The target is a winged helix-turn-helix DNA-binding protein from Bradyrhizobium.

Target sequence, possibly a single domain of the protein: MAKKPYPKGLGYKENDTSKDAAEEFESRAVVLRARAYSYISRNPGRTADQIAEALGETIVSMRPRVSELRKEGLIVNDGRGVNASGMSAHRWRVATEAERAMRGAA

Starting nanobody, numbered sequentially along the chain: QVQLVESGGGLVRTGGSLRLSCAASGSISRDYIAKWYRQAPGLQREWIATILGGRYAQYASSVEGRFTGSRENEETVYLYLNNLEPEDTAVYYCEVYDFGAERSYWGQGTQVTVSS

Structure prediction before any mutation:
């Protein structure tokens, strides 16, 4: 079972605090959700299965992470796409600042 | 049961820096997302940052490049405020959504005051 040392994302803001210390204690779900978010930020309009493929993850591990990001208002529907199976699925993009502000008021 | 406590606020001059902390009073799972908000006098509460984990975070345009959030251990989230301006004067709040418990926790806030 191979593990990457830690994620190196492009396209979203990254803080300057020690990355190694933060990642040492974090659960696999936290790390995968963050990687998915970073990928979606750089590559809007992908389905959860396409995101899984791009990150080298299973759809079983990725679909819950995408659902969690949507539940927390971090990503929103960006229309529909087609998976490799030919089945229709939601496409995802990161939420705009305004969209996040509306959720924070709840 | 779980309560969040913000700290680290205070009075600082324009251009100064502060570090805010948000710590849980009890056990929370390692599987959470943290968010920071602020509320200036007479204004609505404003989302300013989401800390997803690792080095990944998201910021409102008003603070991008000046504020940095991080998770530095399982129970504490930080917000580093740099190049502060009087417009940053507000009460700052943290929220944690704990995916393990499936619930949110909120702090009571910490005051930041930036003088000219």
């Amino acid at each position: 079972m191979a593990k990457k040392p830690y994620p190196k994302g492009l396209g979203y803001k990254e803080n300057d605090t020690s990355k190694d210390a933060a990642e040492e204690f974090e659960s696999r779900a936290v790390v995968l959700r963050a990687r998915a978010y970073s990928y979606i930020s750089r590559n809007p309009g992908r389905t959860a299965d396409q995101i899984a493929e791009a990150l080298g993850e299973t759809i079983v591990s990725m679909r819950p992470r995408v659902s969690e990001l949507r539940k927390e208002g971090l990503i929103v529907n960006d229309g529909r796409g087609v998976n490799a199976s030919g089945m229709s699925a939601h496409r995802w993009r990161v939420a705009t600042e305004a969209e996040r502000a509306m959720r924070g008021a709840a | 049961q779980v309560q969040l406590v913000e700290s680290g606020g205070g009075l600082v001059r324009t251009g100064g820096s502060l570090r805010l902390s948000c710590a849980a009073s009890g056990s929370i799972s390692r599987d959470y997302i943290a968010k920071w908000y602020r509320q200036a006098p007479g204004l609505q509460r404003e989302w300013i940052a989401t800390i997803l984990g690792g080095r990944y975070a998201q910021y409102a345009s008003s603070v991008e490049g000046r504020f940095t959030g991080s998770r530095e251990n399982e129970e504490t989230v930080y917000l580093y405020l740099n190049n502060l301006e009087p417009e940053d004067t507000a009460v700052y709040y943290c929220e944690v959504y704990d995916f393990g418990a499936e619930r949110s926790y909120w702090g009571q806030g910490t005051q930041v005051t930036v003088s000219s």

Every binding effect described here, like every structure, was predicted by computation rather than measured.

The first design changed the nanobody from Y to R at position 56 in CDR2 and from F to L at position 99 in CDR3, and it was a poorer predicted binder than the start. Y56 had rested against target A34 and S38, and F99 against target R33, E68 and E72. With both rings gone, the binder could not be placed reliably. Lost aromatic packing was a plausible cause, though neither mutation could be singled out. The starting sequence remained the working design.

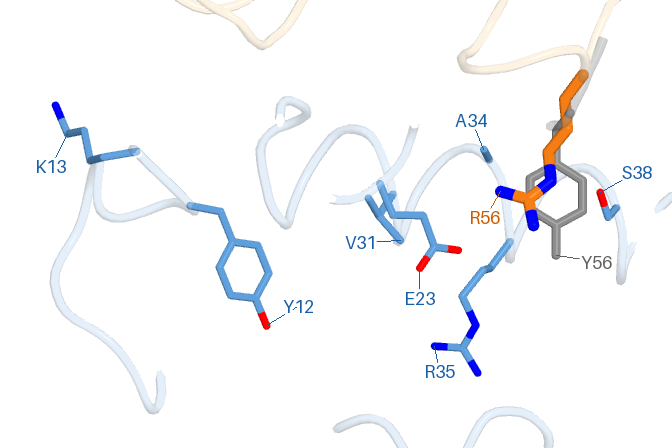
Y to R at position 56 near target A34, R35 and S38, with the old side chain gray, the new one orange and target residues blue. In every panel, a dashed line is a polar contact in that particular model; a bond that most other predictions lack is treated as absent in the text.

Combining R to E at position 30 in CDR1 with R to S at position 55 in CDR2 was predicted to be neutral. R30 had hydrogen-bonded to the backbone of target F25, whereas E30, in a different binding pose, formed a salt bridge and a backbone hydrogen bond with target R42. Position 55 gave up only glancing contact with target N15 and K19. The new interactions may have offset those lost, but neither mutation was kept.

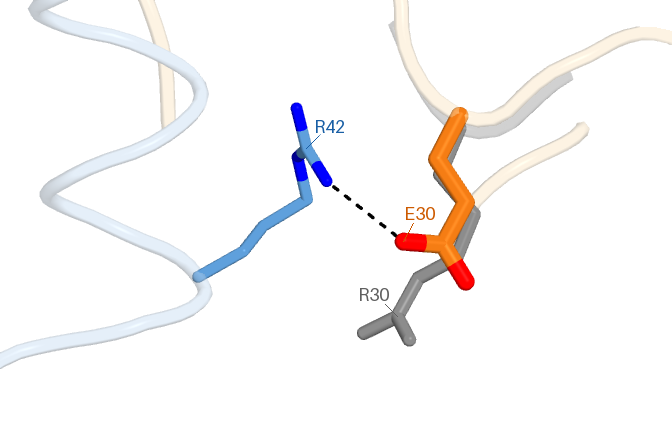
R to E at position 30 beside target R42, with the old binder superimposed on the new pose.

Two CDR1 mutations, R to F at position 30 and I to D at position 33, made predicted affinity fall sharply. No dependable pose emerged, so only the old contacts offered clues. A phenylalanine side chain could not replace the hydrogen bond from R30 to target F25, and aspartate put a negative charge where I33 had leaned against target E72. Either could have contributed.

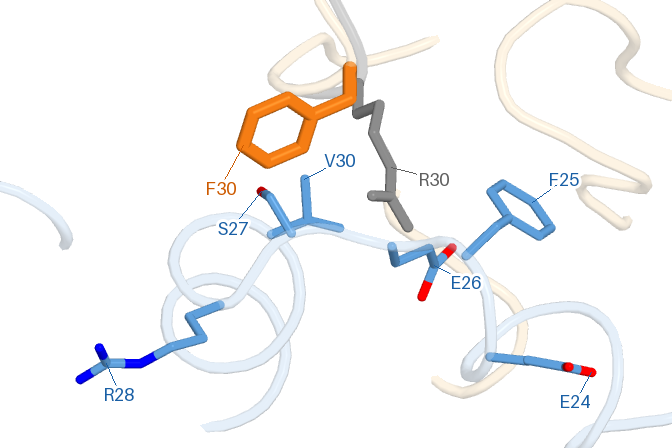
R to F at position 30, overlaid on the earlier pose near target F25, E26 and V30.

With Y to L at position 59 in CDR2, predicted affinity was essentially unchanged. Neither side chain made lasting contact with the target. The pose nevertheless moved, separating binder D31 from target V30 and binder Y56 from target S38, and breaking the backbone hydrogen bond from binder G54 to target E26. The contacts did not explain why these losses were tolerated. Tyrosine stayed.

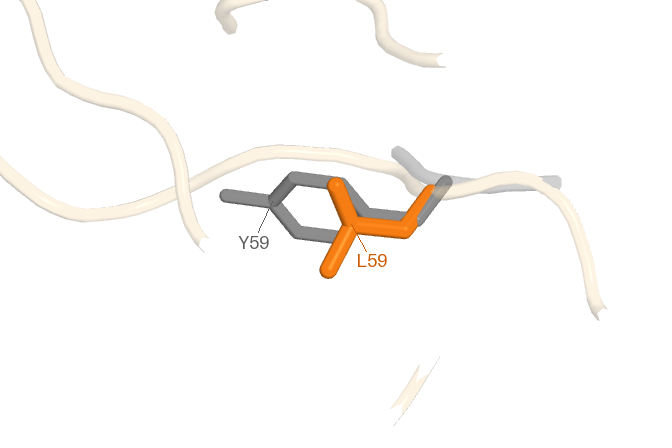
Y to L at position 59, with the old binder laid over the new pose and no target residue near enough to draw.

Changing I to T at position 33 was also computed to be neutral and was not adopted. Isoleucine had packed against target E72, while the smaller threonine only grazed that residue and target R33. Elsewhere, binder R71 gained contact with target V30. The packing supplied by isoleucine therefore seemed dispensable.

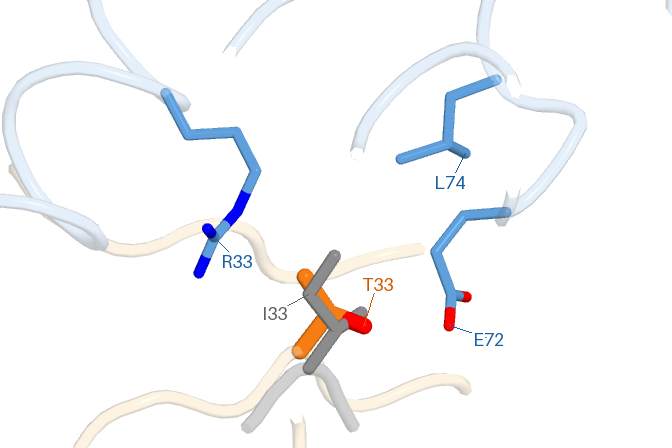
I to T at position 33 among target R33, E72 and L74.

The next design paired R to K at position 55 with Y to H at position 97 in CDR3, and predicted affinity rose. Where R55 had merely brushed the target, K55 hydrogen-bonded to the backbone of target S18 and lay against K19. H97 lost the tyrosine's hydrogen bond to target K71 but still touched E72, and binder Q58 stopped packing against target Y37. The firmer contact at 55 may have helped, as may the smaller ring at 97. Both mutations entered the working design.

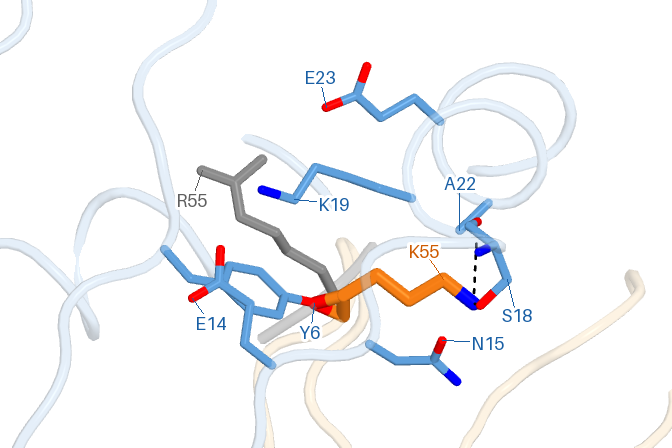
R to K at position 55 near target N15, S18 and K19.

On that background, F to R at position 99 was predicted to be strongly deleterious. The phenyl ring had lain across target R33, E68 and E72. In a shifted pose, arginine kept contact with E68 and formed a salt bridge with E72, but also brought its positive charge close to R33. Repulsion and the loss of a flat packing surface probably outweighed the new ion pair: a patch of mixed charges can suit a neutral ring that lies along their aliphatic stems.

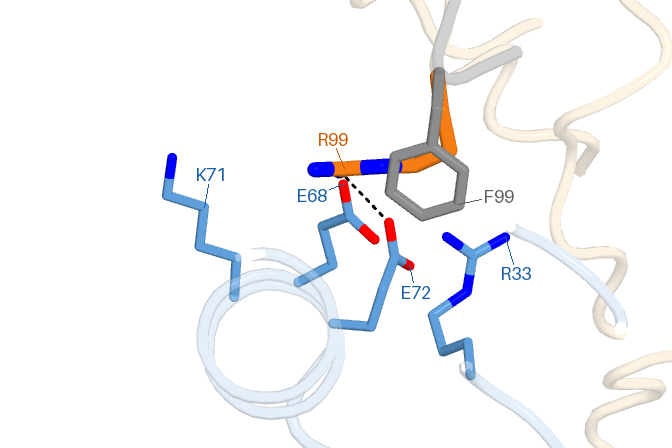
F to R at position 99 with target R33, E68, K71 and E72.

Mutating R to Y at position 30 together with G to I at position 54 in CDR2 gave a poorer predicted binder. R30 had engaged target F25, and the G54 backbone had hydrogen-bonded to target E26. The binder now sat differently, with Y30 against target S38 and R42, hydrogen-bonded to the S38 backbone, and I54 without a consistent partner. The new contacts apparently did not compensate for those lost on the target's F25–E26 loop.

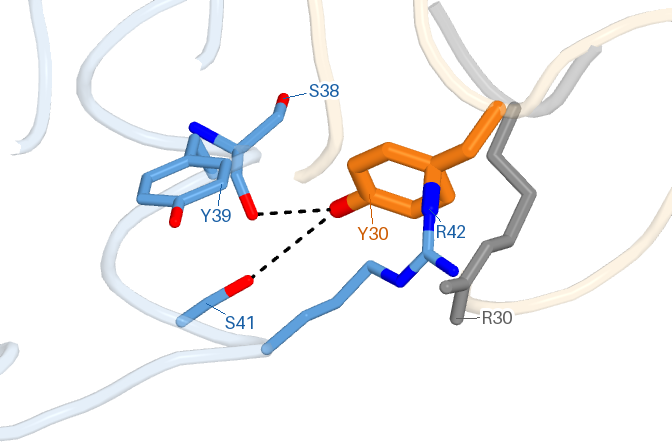
R to Y at position 30 near target S38 and R42, with the old binder aligned to the new pose.

A reversion of K to R at position 55, made alongside Q to D at position 58 in CDR2, was computed to be favorable. The pose shifted, and position 55 exchanged its contacts with target S18 and K19 for a salt bridge to E23. Q58 had hydrogen-bonded to target Y37 and touched target R100; D58 kept that hydrogen bond, packed against the tyrosine and formed a salt bridge with R100. Better charge pairing was a likely explanation, although the two contributions were not separated. This became the working design.

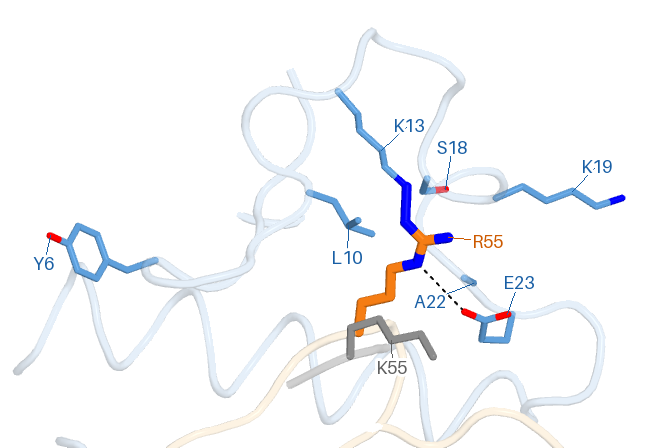
K to R at position 55 beside target S18, K19 and E23.

Predicted affinity held steady after a change from Y to W at position 56. Tyrosine had contacted target A34, R35 and S38. As the pose adjusted, the larger indole stayed on A34 and reached target G9 and L10. One set of aromatic contacts seemed to substitute for another, and the working design retained tyrosine.

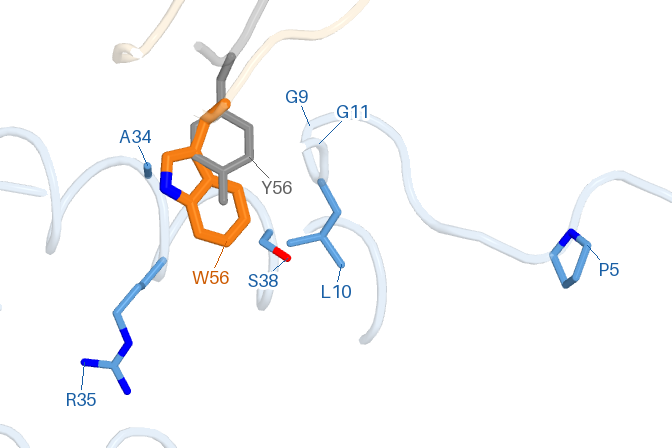
Y to W at position 56 near target G9, L10 and A34.

Adjacent CDR2 mutations, L to I at position 52 and G to Q at position 53, were computed to be highly unfavorable. Leucine had fitted against target A34, Y37 and L74, but isoleucine met target V31 and A34 in a displaced pose. Q53, like the glycine, hardly reached the target. Packing was also lost between binder W47 and target E97, and between binder D58 and target Y37. Branching near the backbone at 52, added bulk at 53, or both may have unseated the loop.

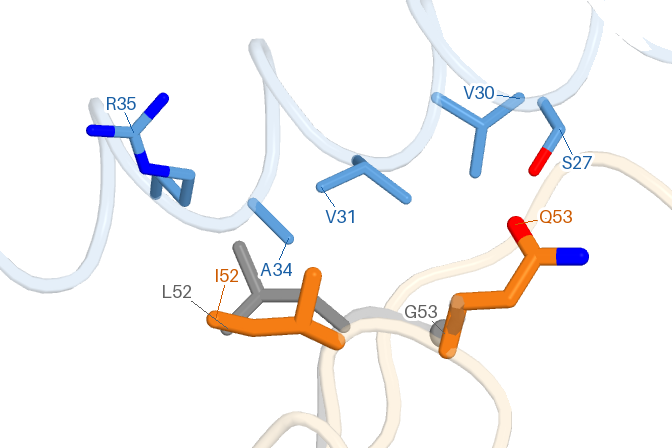
L to I at position 52 and G to Q at position 53 near target V30, V31 and A34, with the old binder fitted onto the new pose.

Predicted affinity dropped steeply when D to S at position 58 accompanied F to R at position 99. The model gave no trustworthy placement for this design. Serine could not preserve the salt bridge to target R100, and arginine removed the ring lying on target R33, E68 and E72. Since the mutation at 99 had already been very unfavorable alone, the cost of serine remained uncertain.

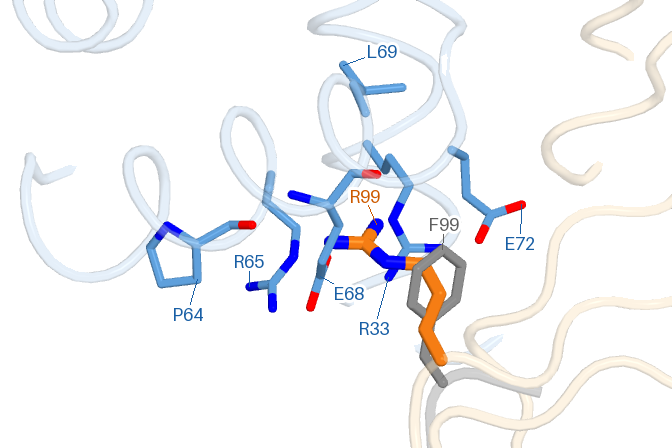
F to R at position 99, superimposed on the earlier pose beside target R33, E68 and E72.

The design carrying L to G at position 52 and Y to R at position 56 was a much poorer predicted binder. It adopted another pose, in which G52 retained only a faint touch on target A34 in place of leucine's hydrophobic packing. R56 lay against target R35, putting like charges together where tyrosine had been uncharged. Both the missing side chain and the repulsion were plausible causes.

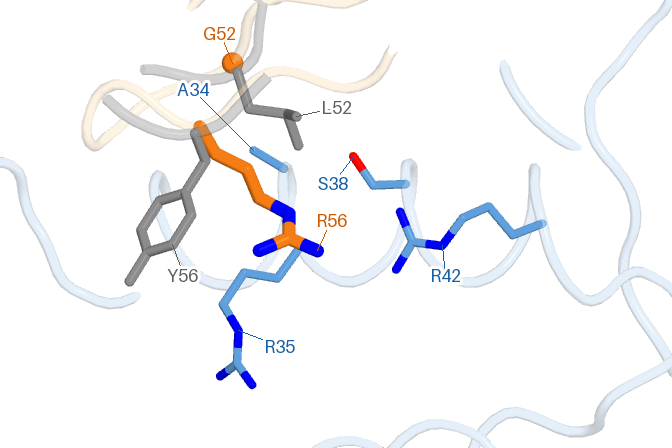
Y to R at position 56 and L to G at position 52 near target A34, R35 and S38, with the old binder overlaid on the new pose.

A single mutation, G to R at position 54, was predicted to be beneficial. The backbone hydrogen bond to target E26 survived, and the new side chain packed against that glutamate, although binder E74 lost contact with target F25. Arginine seemed to add contact without disturbing the loop. Its charge may also have suited the acidic neighborhood, but no salt bridge was seen. It was carried into the working design.

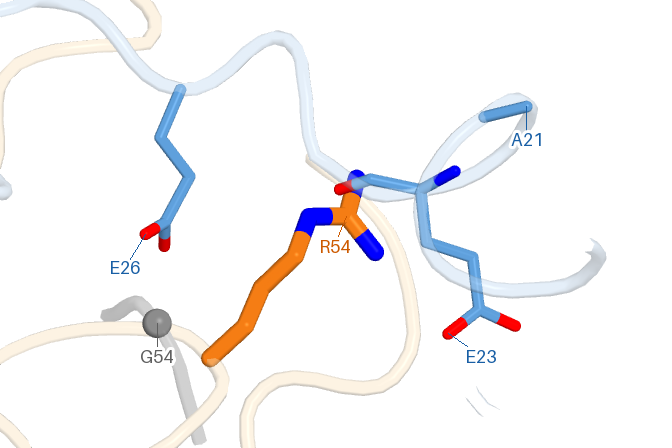
G to R at position 54 with target A21, E23 and E26.

Changing L to V at position 52 and D to W at position 58 produced a large fall in predicted affinity. The shorter valine reached target A34 but no longer Y37. Tryptophan lay against target Y37 and S38, without the aspartate's hydrogen bond or its salt bridge to target R100. As the pose moved, binder Y56 slid from target Y37 and S38 onto A34. The extra bulk at 58 apparently could not replace the lost polar interactions and leucine's reach.

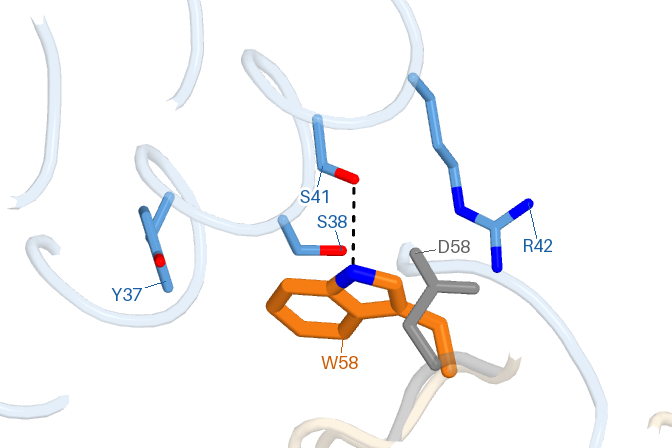
D to W at position 58 near target Y37 and S38, with the old binder placed on the new pose.

On its own, G to N at position 53 was computed to be strongly deleterious. Neither residue made more than marginal contact with the target, yet the binder shifted. Its R30 lost the hydrogen bond to target F25, and its K35 lost both a hydrogen bond and a salt bridge to target E72. K35 instead bonded to target Y37, close to the like-charged target R100, while binder I33 also settled against that tyrosine. Glycine's small size or backbone freedom probably allowed CDR2 to sit as it had.

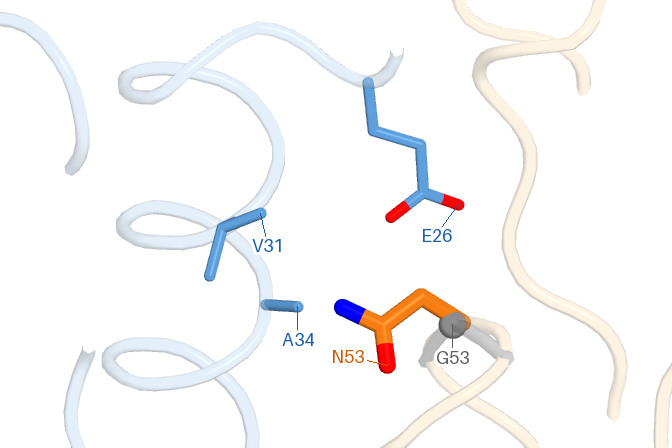
G to N at position 53 near target E26, V31 and A34, with the old binder superimposed on the new pose.

The best design overall was a far better predicted binder than the start. It carried G to R at position 54, Q to D at position 58 and Y to H at position 97, with position 55 back at its original arginine.

Final sequence: QVQLVESGGGLVRTGGSLRLSCAASGSISRDYIAKWYRQAPGLQREWIATILGRRYADYASSVEGRFTGSRENEETVYLYLNNLEPEDTAVYYCEVHDFGAERSYWGQGTQVTVSS

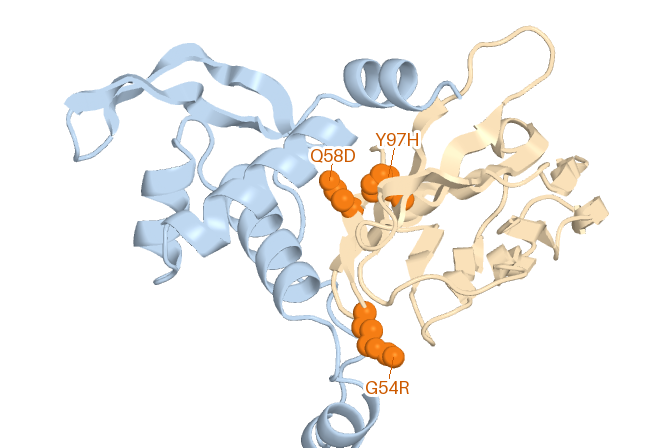
The final complex, with the target pale blue, the binder pale orange and side chains that differ from the start shown as orange spheres.

Taken together, the predictions favored a binder whose CDR2 fitted closely against the target helix bearing A34, Y37 and S38. That meant leucine at 52, glycine at 53 and an aromatic residue at 56, either tyrosine or tryptophan. Arginine at 54, against target E26, was the only gain isolated by a single mutation. Aspartate at 58, linking target Y37 and R100, and histidine at 97, hydrogen-bonded to target E72 in the final model, each arrived in a favorable pair. In CDR3, phenylalanine at 99 was preferred over target R33, E68 and E72.

Around this core, binder R30 held the backbone of target F25, binder D31 and K35 paired with target R33 and E72, and framework W47 and S61 met target E97, though none was mutated alone. Positions 33 and 59 tolerated threonine and leucine, respectively. The predictions argued most directly against asparagine at 53 and arginine at 99. With less certainty, because the mutations came in pairs, they also disfavored shortening or reshaping the leucine at 52, placing a positive charge at 56 near target R35, and replacing the aspartate at 58 with a bulky ring.